# Designing a minibinder for a STAS domain-containing protein

The target is a STAS domain-containing protein from Actinomycetota.

Target sequence: MPDTWGLARTAEGLFAHGEIDLATADPFEERASEAVMKAAGSSVLIDLSGVTFMDSSGMRALIRVLELRSGKSLIVQPSRQVFMLLQLVALTDGVLPNVEILEPPLLDRPPVPD

Starting binder sequence: PSEKVKELFKEYLELIREGKEEEAIEVKKEIIKEVQENGDSLEAISEFIKELLKEYPGLKFIEELSDIALEIKLQQQ

In silico complex, binder last:
């Protein structure tokens, strides 16, 4: 079956796309955590601008990635939908001191071709 | 949100802190029921969660409060 989501490592960190829900949250958490831990710099871009859907399972997975003790500064680029969820749960207000949440782009970023 | 909902949220988080999972589940059900019956807005709930996280910091509380907020959102359509 075709994958409903994907994640690629980038020079700045990672880019994820698609739907992060009950079926995909665990592999998302695993892959994103690995990318954060293996990123070369002291800052990691977690680019979620291609994520078109996220539910409570996806949000829990994302929170766990953001709480990794990597020693790095994390910069989150949300899609519009992910940003609205982060606002709802009050995470855009500096609750996680090593994490910066950017405003969503005007248009969600399309998936990166393999 | 209503004063009853605020009290239930604090009771919930105290039970989580004490590791009393089954009691916490029942209080969570009461929160959702009271929000539904009182018509507390998601915006009011979100602002109260922000205040709660100042008093109850840490990943466990963030996860539990996020679950409640998202469940309330789902039920209000």
């Amino acid at each position: 079956m075709p994958d409903t989501w994907g994640l690629a490592r980038t020079a700045e960190g990672l880019f994820a796309h698609g739907e992060i829900d009950l079926a995909t949250a665990d592999p998302f958490e695993e892959r994103a955590s690995e990318a954060v831990m293996k990123a070369a710099g002291s800052s990691v871009l977690i680019d979620l601008s291609g994520v078109t859907f996220m539910d409570s399972s996806g949000m829990r997975a994302l929170i766990r990635v953001l709480e990794l003790r990597s020693g790095k500064s994390l910069i989150v680029q949300p899609s519009r939908q992910v940003f609205m969820l982060l606002q709802l749960v009050a995470l855009t207000d500096g609750v996680l001191p090593n994490v910066e949440i950017l405003e969503p782009p005007l248009l969600d970023r399309p998936p990166v071709p393999d | 949100p209503s004063e009853k909902v605020k009290e239930l949220f604090k009771e919930y988080l105290e039970l989580i802190r004490e590791g009393k999972e089954e009691e916490a589940i029942e209080v969570k059900k009461e929160i959702i029921k009271e929000v539904q019956e009182n018509g507390d807005s998601l915006e009011a709930i979100s602002e109260f969660i922000k205040e709660l996280l100042k008093e109850y910091p840490g990943l466990k509380f963030i996860e539990e409060l996020s679950d409640i907020a998202l469940e309330i959102k789902l039920q209000q359509q």

All structures and binding effects described here are computed predictions, not experimental measurements.

## Mutant 1: D67V

In which direction do you predict D67V shifts affinity for the target?

Result: Downward; predicted affinity drops. Binder Asp67, on helix 4, forms a salt bridge with target Arg60, whereas the mutant cannot be placed reliably on the target. Valine is uncharged and poorly suited to helices, and either property could matter. The starting design remains the current lead.

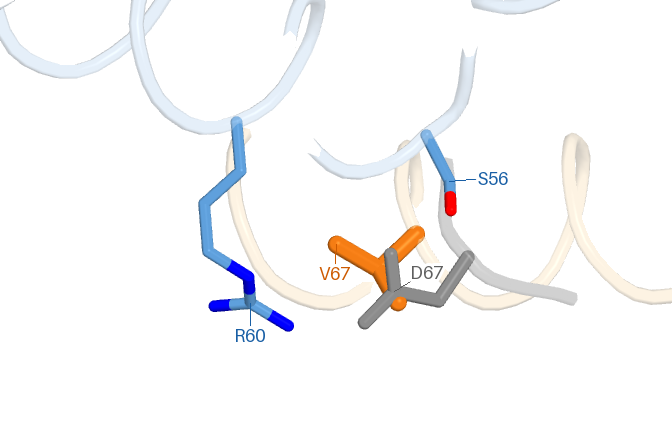
D67V beside target Ser56 and Arg60, with the old side chain gray, the new one orange and target residues blue. Only one of the repeated predictions is pictured each time, with dashes for its possible hydrogen bonds; the text counts only contacts that most of the models share.

## Mutant 2: S46D, L59V, S66G, L70V

Is binding worse or better with S46D, L59V, S66G and L70V?

Result: Predicted binding is worse. In the current lead, binder Ser46 hydrogen-bonds to the backbone of target Leu88. On binder helix 4, Leu59 meets target Ile63 and Glu67, Ser66 meets target Val89, and Leu70 covers target Ser56, Met59, Leu85 and Leu88. The mutant has no dependable binding geometry. Shorter side chains may leave gaps, but no single mutation can be blamed.

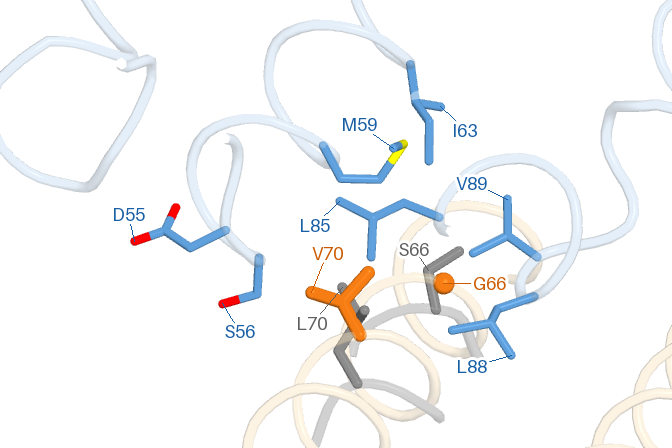
L70V and S66G with target Ser56, Met59, Ile63, Leu85, Leu88 and Val89.

## Mutant 3: L53Y

Would you expect L53Y to destabilise the binder–target complex?

Result: No, the complex is predicted to be greatly stabilised. Binder Leu53, on helix 3, only grazes target Val89 and Val95. Tyrosine hydrogen-bonds to the backbone of target Val89 and lies against Ala90, Leu91 and Val95. Its ring and hydroxyl probably suit a loop offering both nonpolar side chains and an accessible backbone.

Elsewhere, binder Lys50 gains contact with target Ala90 and binder Leu70 with target Val89, while binder Asp67 loses its salt bridge to target Arg60. This mutant becomes the current lead.

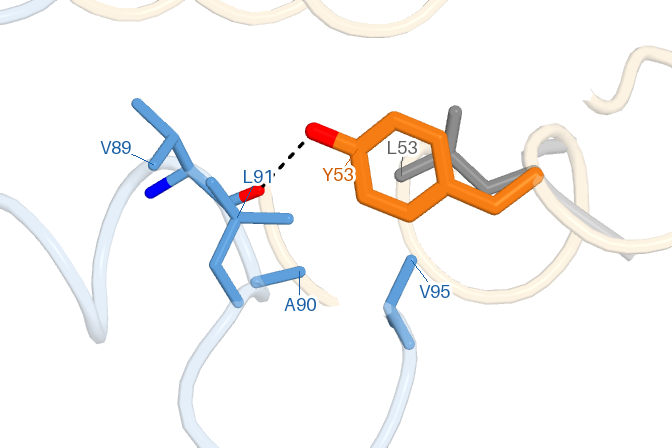
L53Y with target Val89, Ala90, Leu91 and Val95.

## Mutant 4: Y12H

What does Y12H do to affinity for the target?

Result: It leaves predicted affinity about the same. Binder position 12 lies on helix 1, where neither tyrosine nor histidine makes lasting contact with the target. The mutation is not kept.

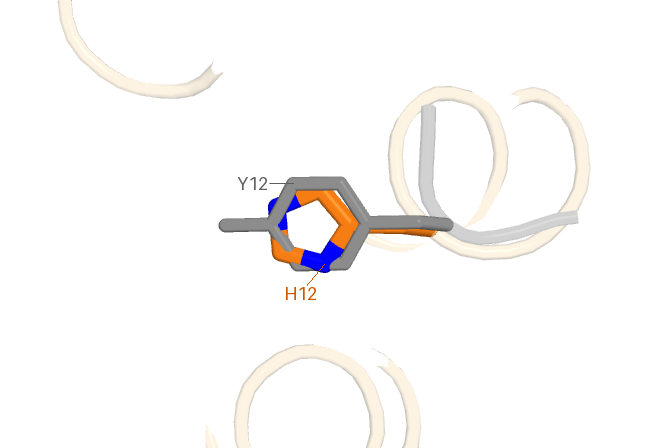
Y12H, with no target residue near enough to draw.

## Mutant 5: I62L, E63V, S66M, A69Y

Which way do you predict I62L, E63V, S66M and A69Y move affinity?

Result: Downward; affinity likely drops sharply. In the current lead, binder Ile62 touches target Ile63 and Leu91, and binder Glu63 forms salt bridges with target Arg60 and Arg64. Binder Ser66 and Ala69 sit against target Val89 and Leu88, respectively. No trustworthy complex emerges for the mutant. Enlarging two small residues may crowd helix 4 off the target, though the four effects cannot be separated.

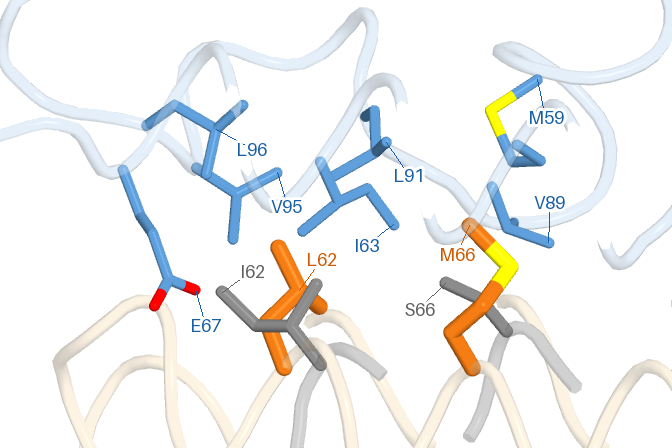
I62L and S66M with target Met59, Ile63, Val89, Leu91 and their neighbours.

## Mutant 6: A69G

Is binding to the target worse or better with A69G?

Result: Much worse, by prediction. Binder Ala69 rests its methyl group on target Leu88, which glycine hardly reaches. Losing that small nonpolar contact probably matters, and glycine's flexibility may also loosen helix 4. Alanine stays.

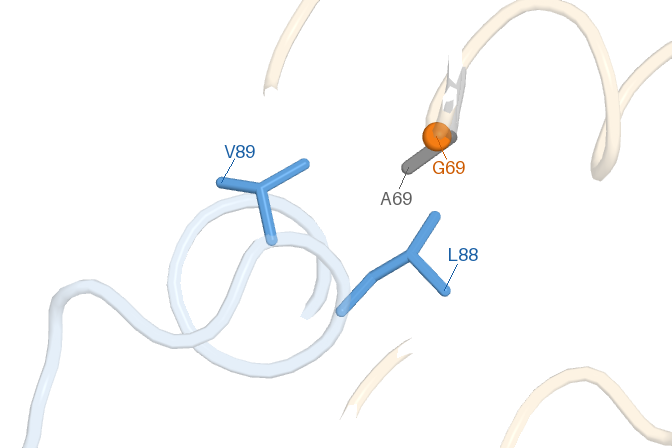
A69G with target Leu88 and Val89.

## Mutant 7: L59Y

Would you expect L59Y to destabilise the complex?

Result: No, stability likely stays about the same. Binder Leu59 touches target Glu67, and tyrosine extends this to target Ile63, Leu66 and Leu96. However, binder Glu63 now lies near target Glu67, and repulsion between these acids may offset the added packing. The current lead keeps leucine.

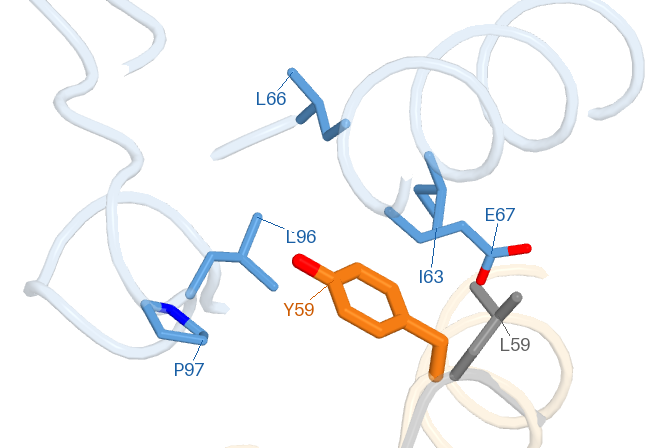
L59Y with target Ile63, Leu66, Glu67, Leu96 and Pro97.

## Mutant 8: D67E

What effect does D67E have on affinity?

Result: Essentially none is predicted. In the current lead, binder Asp67 only brushes target Ser56 and Arg60. The longer glutamate restores the salt bridge to that arginine, perhaps gaining little because water competes for both charges. The mutation is not carried forward.

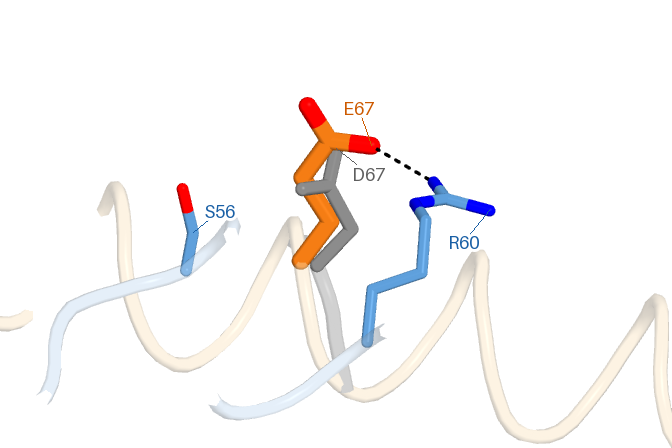
D67E with target Ser56 and Arg60.

## Mutant 9: L59T, E63D, A69V, L70F

Can you predict how L59T, E63D, A69V and L70F shift affinity?

Result: Downward; a large drop is expected. Binder Thr59 still touches target Glu67, binder Val69 adds target Val89, and binder Phe70 adds target Leu85. The shortened binder Asp63 loses the salt bridges to target Arg60 and Arg64 and sits near the like-charged target Glu67.

Binder Asp67 regains its bridge to target Arg60, while binder Lys50 leaves target Ala90. Poorer charge pairing or crowding could outweigh the new contacts, but neither is tested alone.

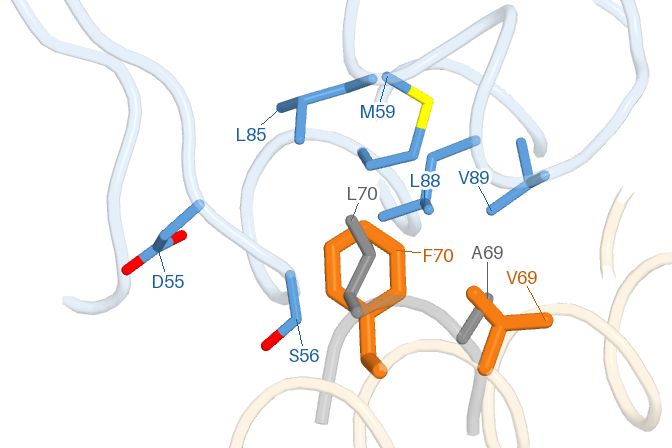
L70F and A69V with target Ser56, Met59, Leu85, Leu88 and Val89.

## Mutant 10: I49E, E64D, D67G, L70K

Is binding worse or better with I49E, E64D, D67G and L70K?

Result: Modelled binding is far worse. Binder Ile49, Glu64 and Asp67 make only glancing contacts in the current lead, but Leu70 nestles against target Ser56, Met59 and Val89. The mutant's placement is uncertain. Lysine on a largely nonpolar patch and glycine within a helix are both plausible costs.

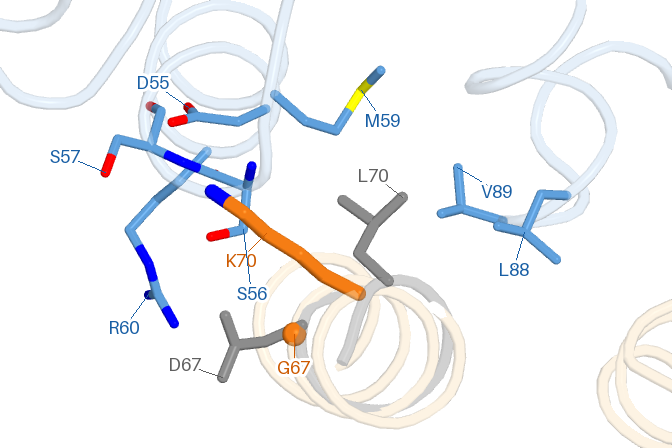
L70K and D67G, overlaid on the earlier design's pose, with target Ser56, Met59, Arg60, Leu88 and Val89.

## Mutant 11: I62R

Would you expect I62R to make the complex less stable?

Result: No, the complex is likely stabilised. Binder Ile62 contacts target Ile63 and Leu91. Arginine instead lies along target Glu67 and Leu96, forming a salt bridge with the glutamate. It seems to suit this boundary between nonpolar and charged surface, offering a hydrocarbon stem and a positive tip. I62R joins L53Y in the current lead.

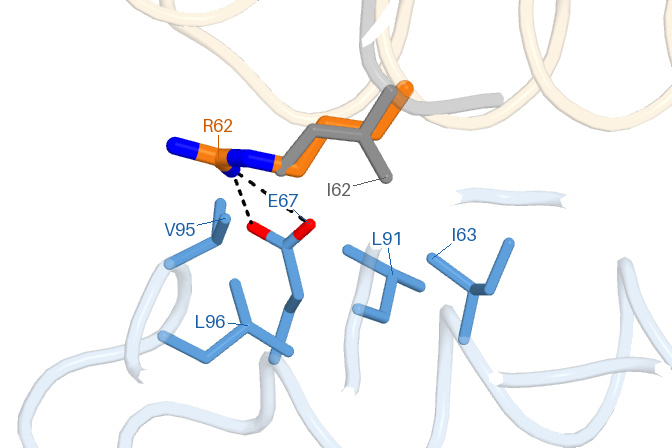
I62R with target Ile63, Glu67, Leu91, Val95 and Leu96.

## Mutant 12: E21T, E63A, S66I, D67L

What do E21T, E63A, S66I and D67L do to affinity?

Result: They greatly reduce predicted affinity. Binder Glu21, on helix 2, has no persistent target contact, and Asp67 is peripheral. Binder Glu63, however, pairs with target Arg60 and Arg64, and binder Ser66 fits against target Val89. With no reliable model of the mutant complex, crowding at position 66 and the loss of both acids near the arginines remain only possibilities.

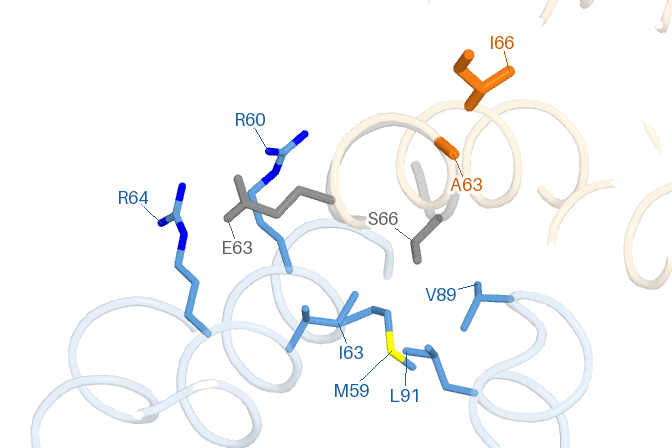
E63A and S66I, overlaid on the earlier design's pose, with target Arg60, Ile63, Arg64 and Val89.

## Mutant 13: K60P

In which direction do you predict K60P shifts affinity?

Result: Downward; affinity likely falls steeply. Neither residue at binder position 60 holds a target contact, but proline lacks a backbone amide hydrogen and may distort helix 4. Contacts do shift elsewhere: binder Lys50, Tyr53 and Leu59 lose packing against target Asp93, Val89 and Ile63, respectively. Binder Ile49 gains target Ala90 and binder Asp67 bridges to target Arg60, apparently without compensating.

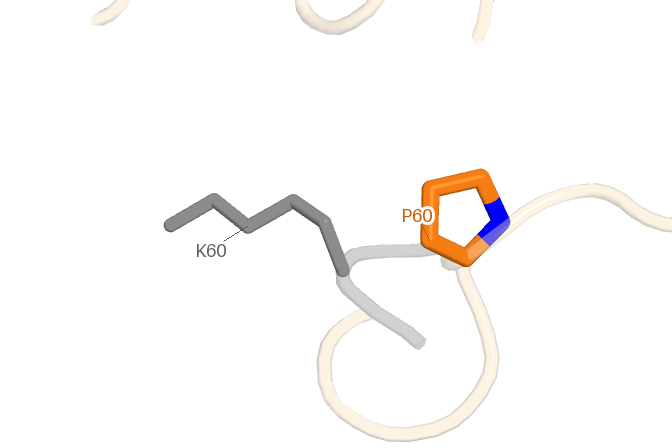
K60P, with no target residue close enough to show.

## Mutant 14: P57K, R62L, E63L, L70I

Is binding worse or better with P57K, R62L, E63L and L70I?

Result: Better, by prediction. Binder loop position 57 has no lasting target contact before or after. Binder Leu62 gives up the salt bridge to target Glu67 but still touches it and Leu96, and adds target Ile63. Binder Leu63 loses the bridges to target Arg60 and Arg64, lying instead against target Arg60 and Ile63. Binder Ile70 retains target Ser56, Met59, Leu85 and Val89 but releases Leu88.

Binder Asp67 now pairs with target Arg60, and binder Ala69 reaches target Val89. Binder Lys50, Tyr53 and Leu59 lose packing against target Ala90, Val89 and Ile63, respectively. Covering target Ile63 with two leucines may repay the lost charge pairs, but the gain belongs to the set. All four mutations enter the current lead.

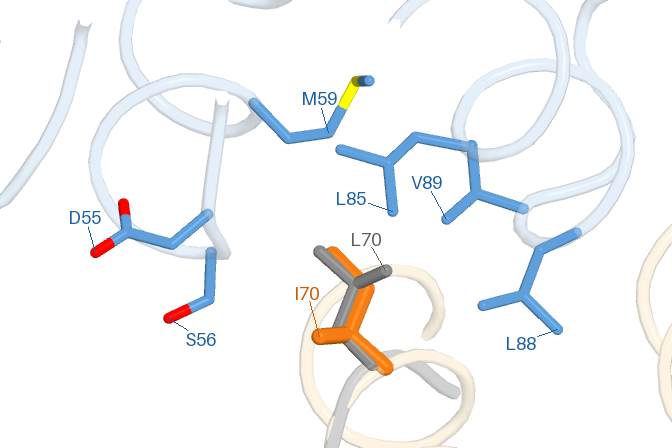
L70I with target Ser56, Met59, Leu85, Leu88 and Val89.

## Mutant 15: A69W

Would you expect A69W to destabilise the complex?

Result: Yes, severe destabilisation is predicted. Binder Ala69 tucks against target Leu88 and Val89, and with tryptophan no convincing arrangement is found. The large ring probably cannot fit. Since glycine also fares badly, this position appears to need a side chain, but a very small one.

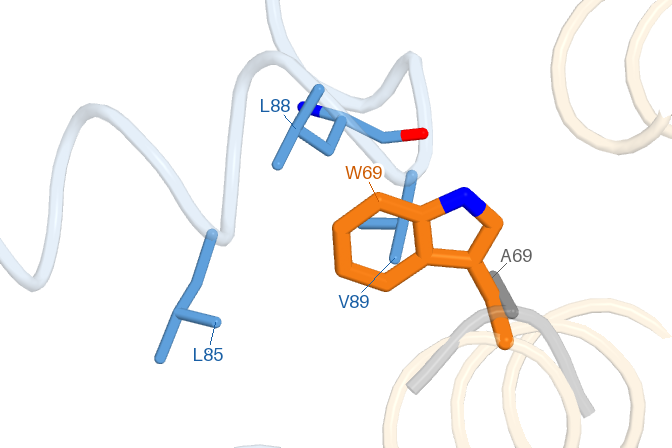
A69W with target Leu85, Leu88 and Val89.

## Mutant 16: L59Y

What does L59Y do to affinity in the current lead, which now carries Leu62 and Leu63?

Result: It sharply reduces predicted affinity. Binder Leu59 touches target Arg64 and Glu67, whereas tyrosine meets target Ile63, Leu66, Glu67 and Leu96. Binder Leu62 shifts from target Glu67 to Leu91, and binder Ala69 loses target Val89.

Tyrosine reaches the same residues as in mutant 7, where it is neutral, so its own contacts do not explain the difference. It may now compete with binder Leu62 for space. Leucine stays.

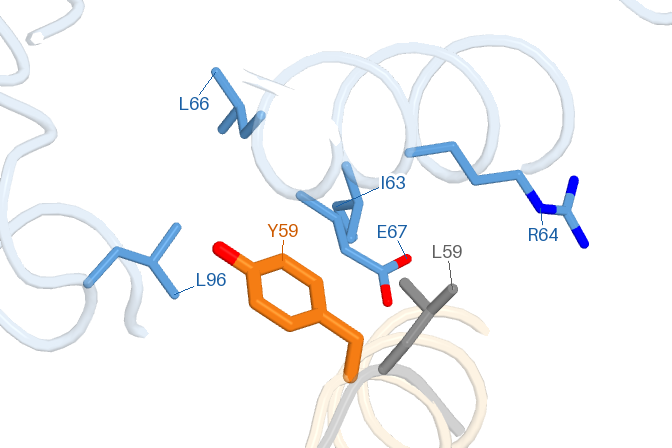
L59Y with target Ile63, Arg64, Leu66, Glu67 and Leu96.

## Mutant 17: K73S

Which way do you predict K73S moves affinity?

Result: Neither way; affinity is likely about unchanged. Both lysine and serine at binder position 73, on helix 4, touch target Leu88, suggesting that length and charge matter little here. The mutation is not kept.

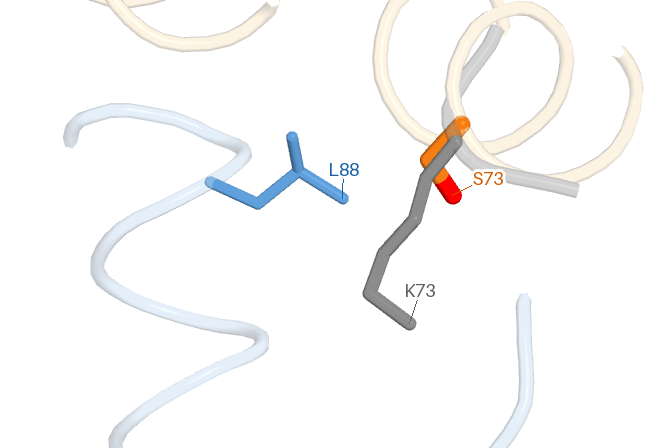
K73S with target Leu88.

## The final design

Mutant 14 is the best design overall, with far better predicted binding than the start. Relative to the starting sequence, it carries L53Y, P57K, I62L, E63L and L70I.

Final binder sequence: PSEKVKELFKEYLELIREGKEEEAIEVKKEIIKEVQENGDSLEAISEFIKELYKEYKGLKFLLELSDIAIEIKLQQQ

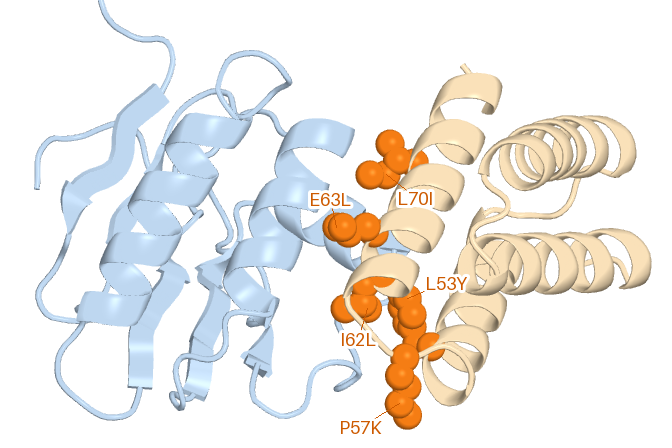
The final complex, with the target pale blue, the binder pale orange and side chains that differ from the start as orange spheres.

## What this target wants from a binder

The predictions favor an interface carried by binder helices 3 and 4. On helix 3, tyrosine at position 53 gives the clearest single gain, combining a hydrogen bond to the backbone of target Val89 with packing against the adjoining loop. Binder Leu42 and Ser46 engage target Leu88, and binder Lys50 pairs with target Asp93, though none is tested alone.

On helix 4, the favored face is largely nonpolar: leucines at 59, 62 and 63 around target Ile63 and its charged neighbours, and isoleucine or leucine at 70 against target Met59, Leu85 and Val89. Support for binder Leu62, Leu63 and Ile70 comes only as a group, while arginine at 62 helps on its own. Alanine is preferred at binder position 69. Serine is the cautious choice at 66, since every combination replacing it fares worse. Either acid serves at binder position 67, facing target Arg60, and position 73 tolerates serine.

The predictions disfavor glycine or tryptophan at binder position 69, proline at 60, valine at 67, and tyrosine at 59 in the final sequence. Added contacts or salt bridges alone do not ensure better predicted binding, so each side chain is best chosen to fit alongside its neighbours.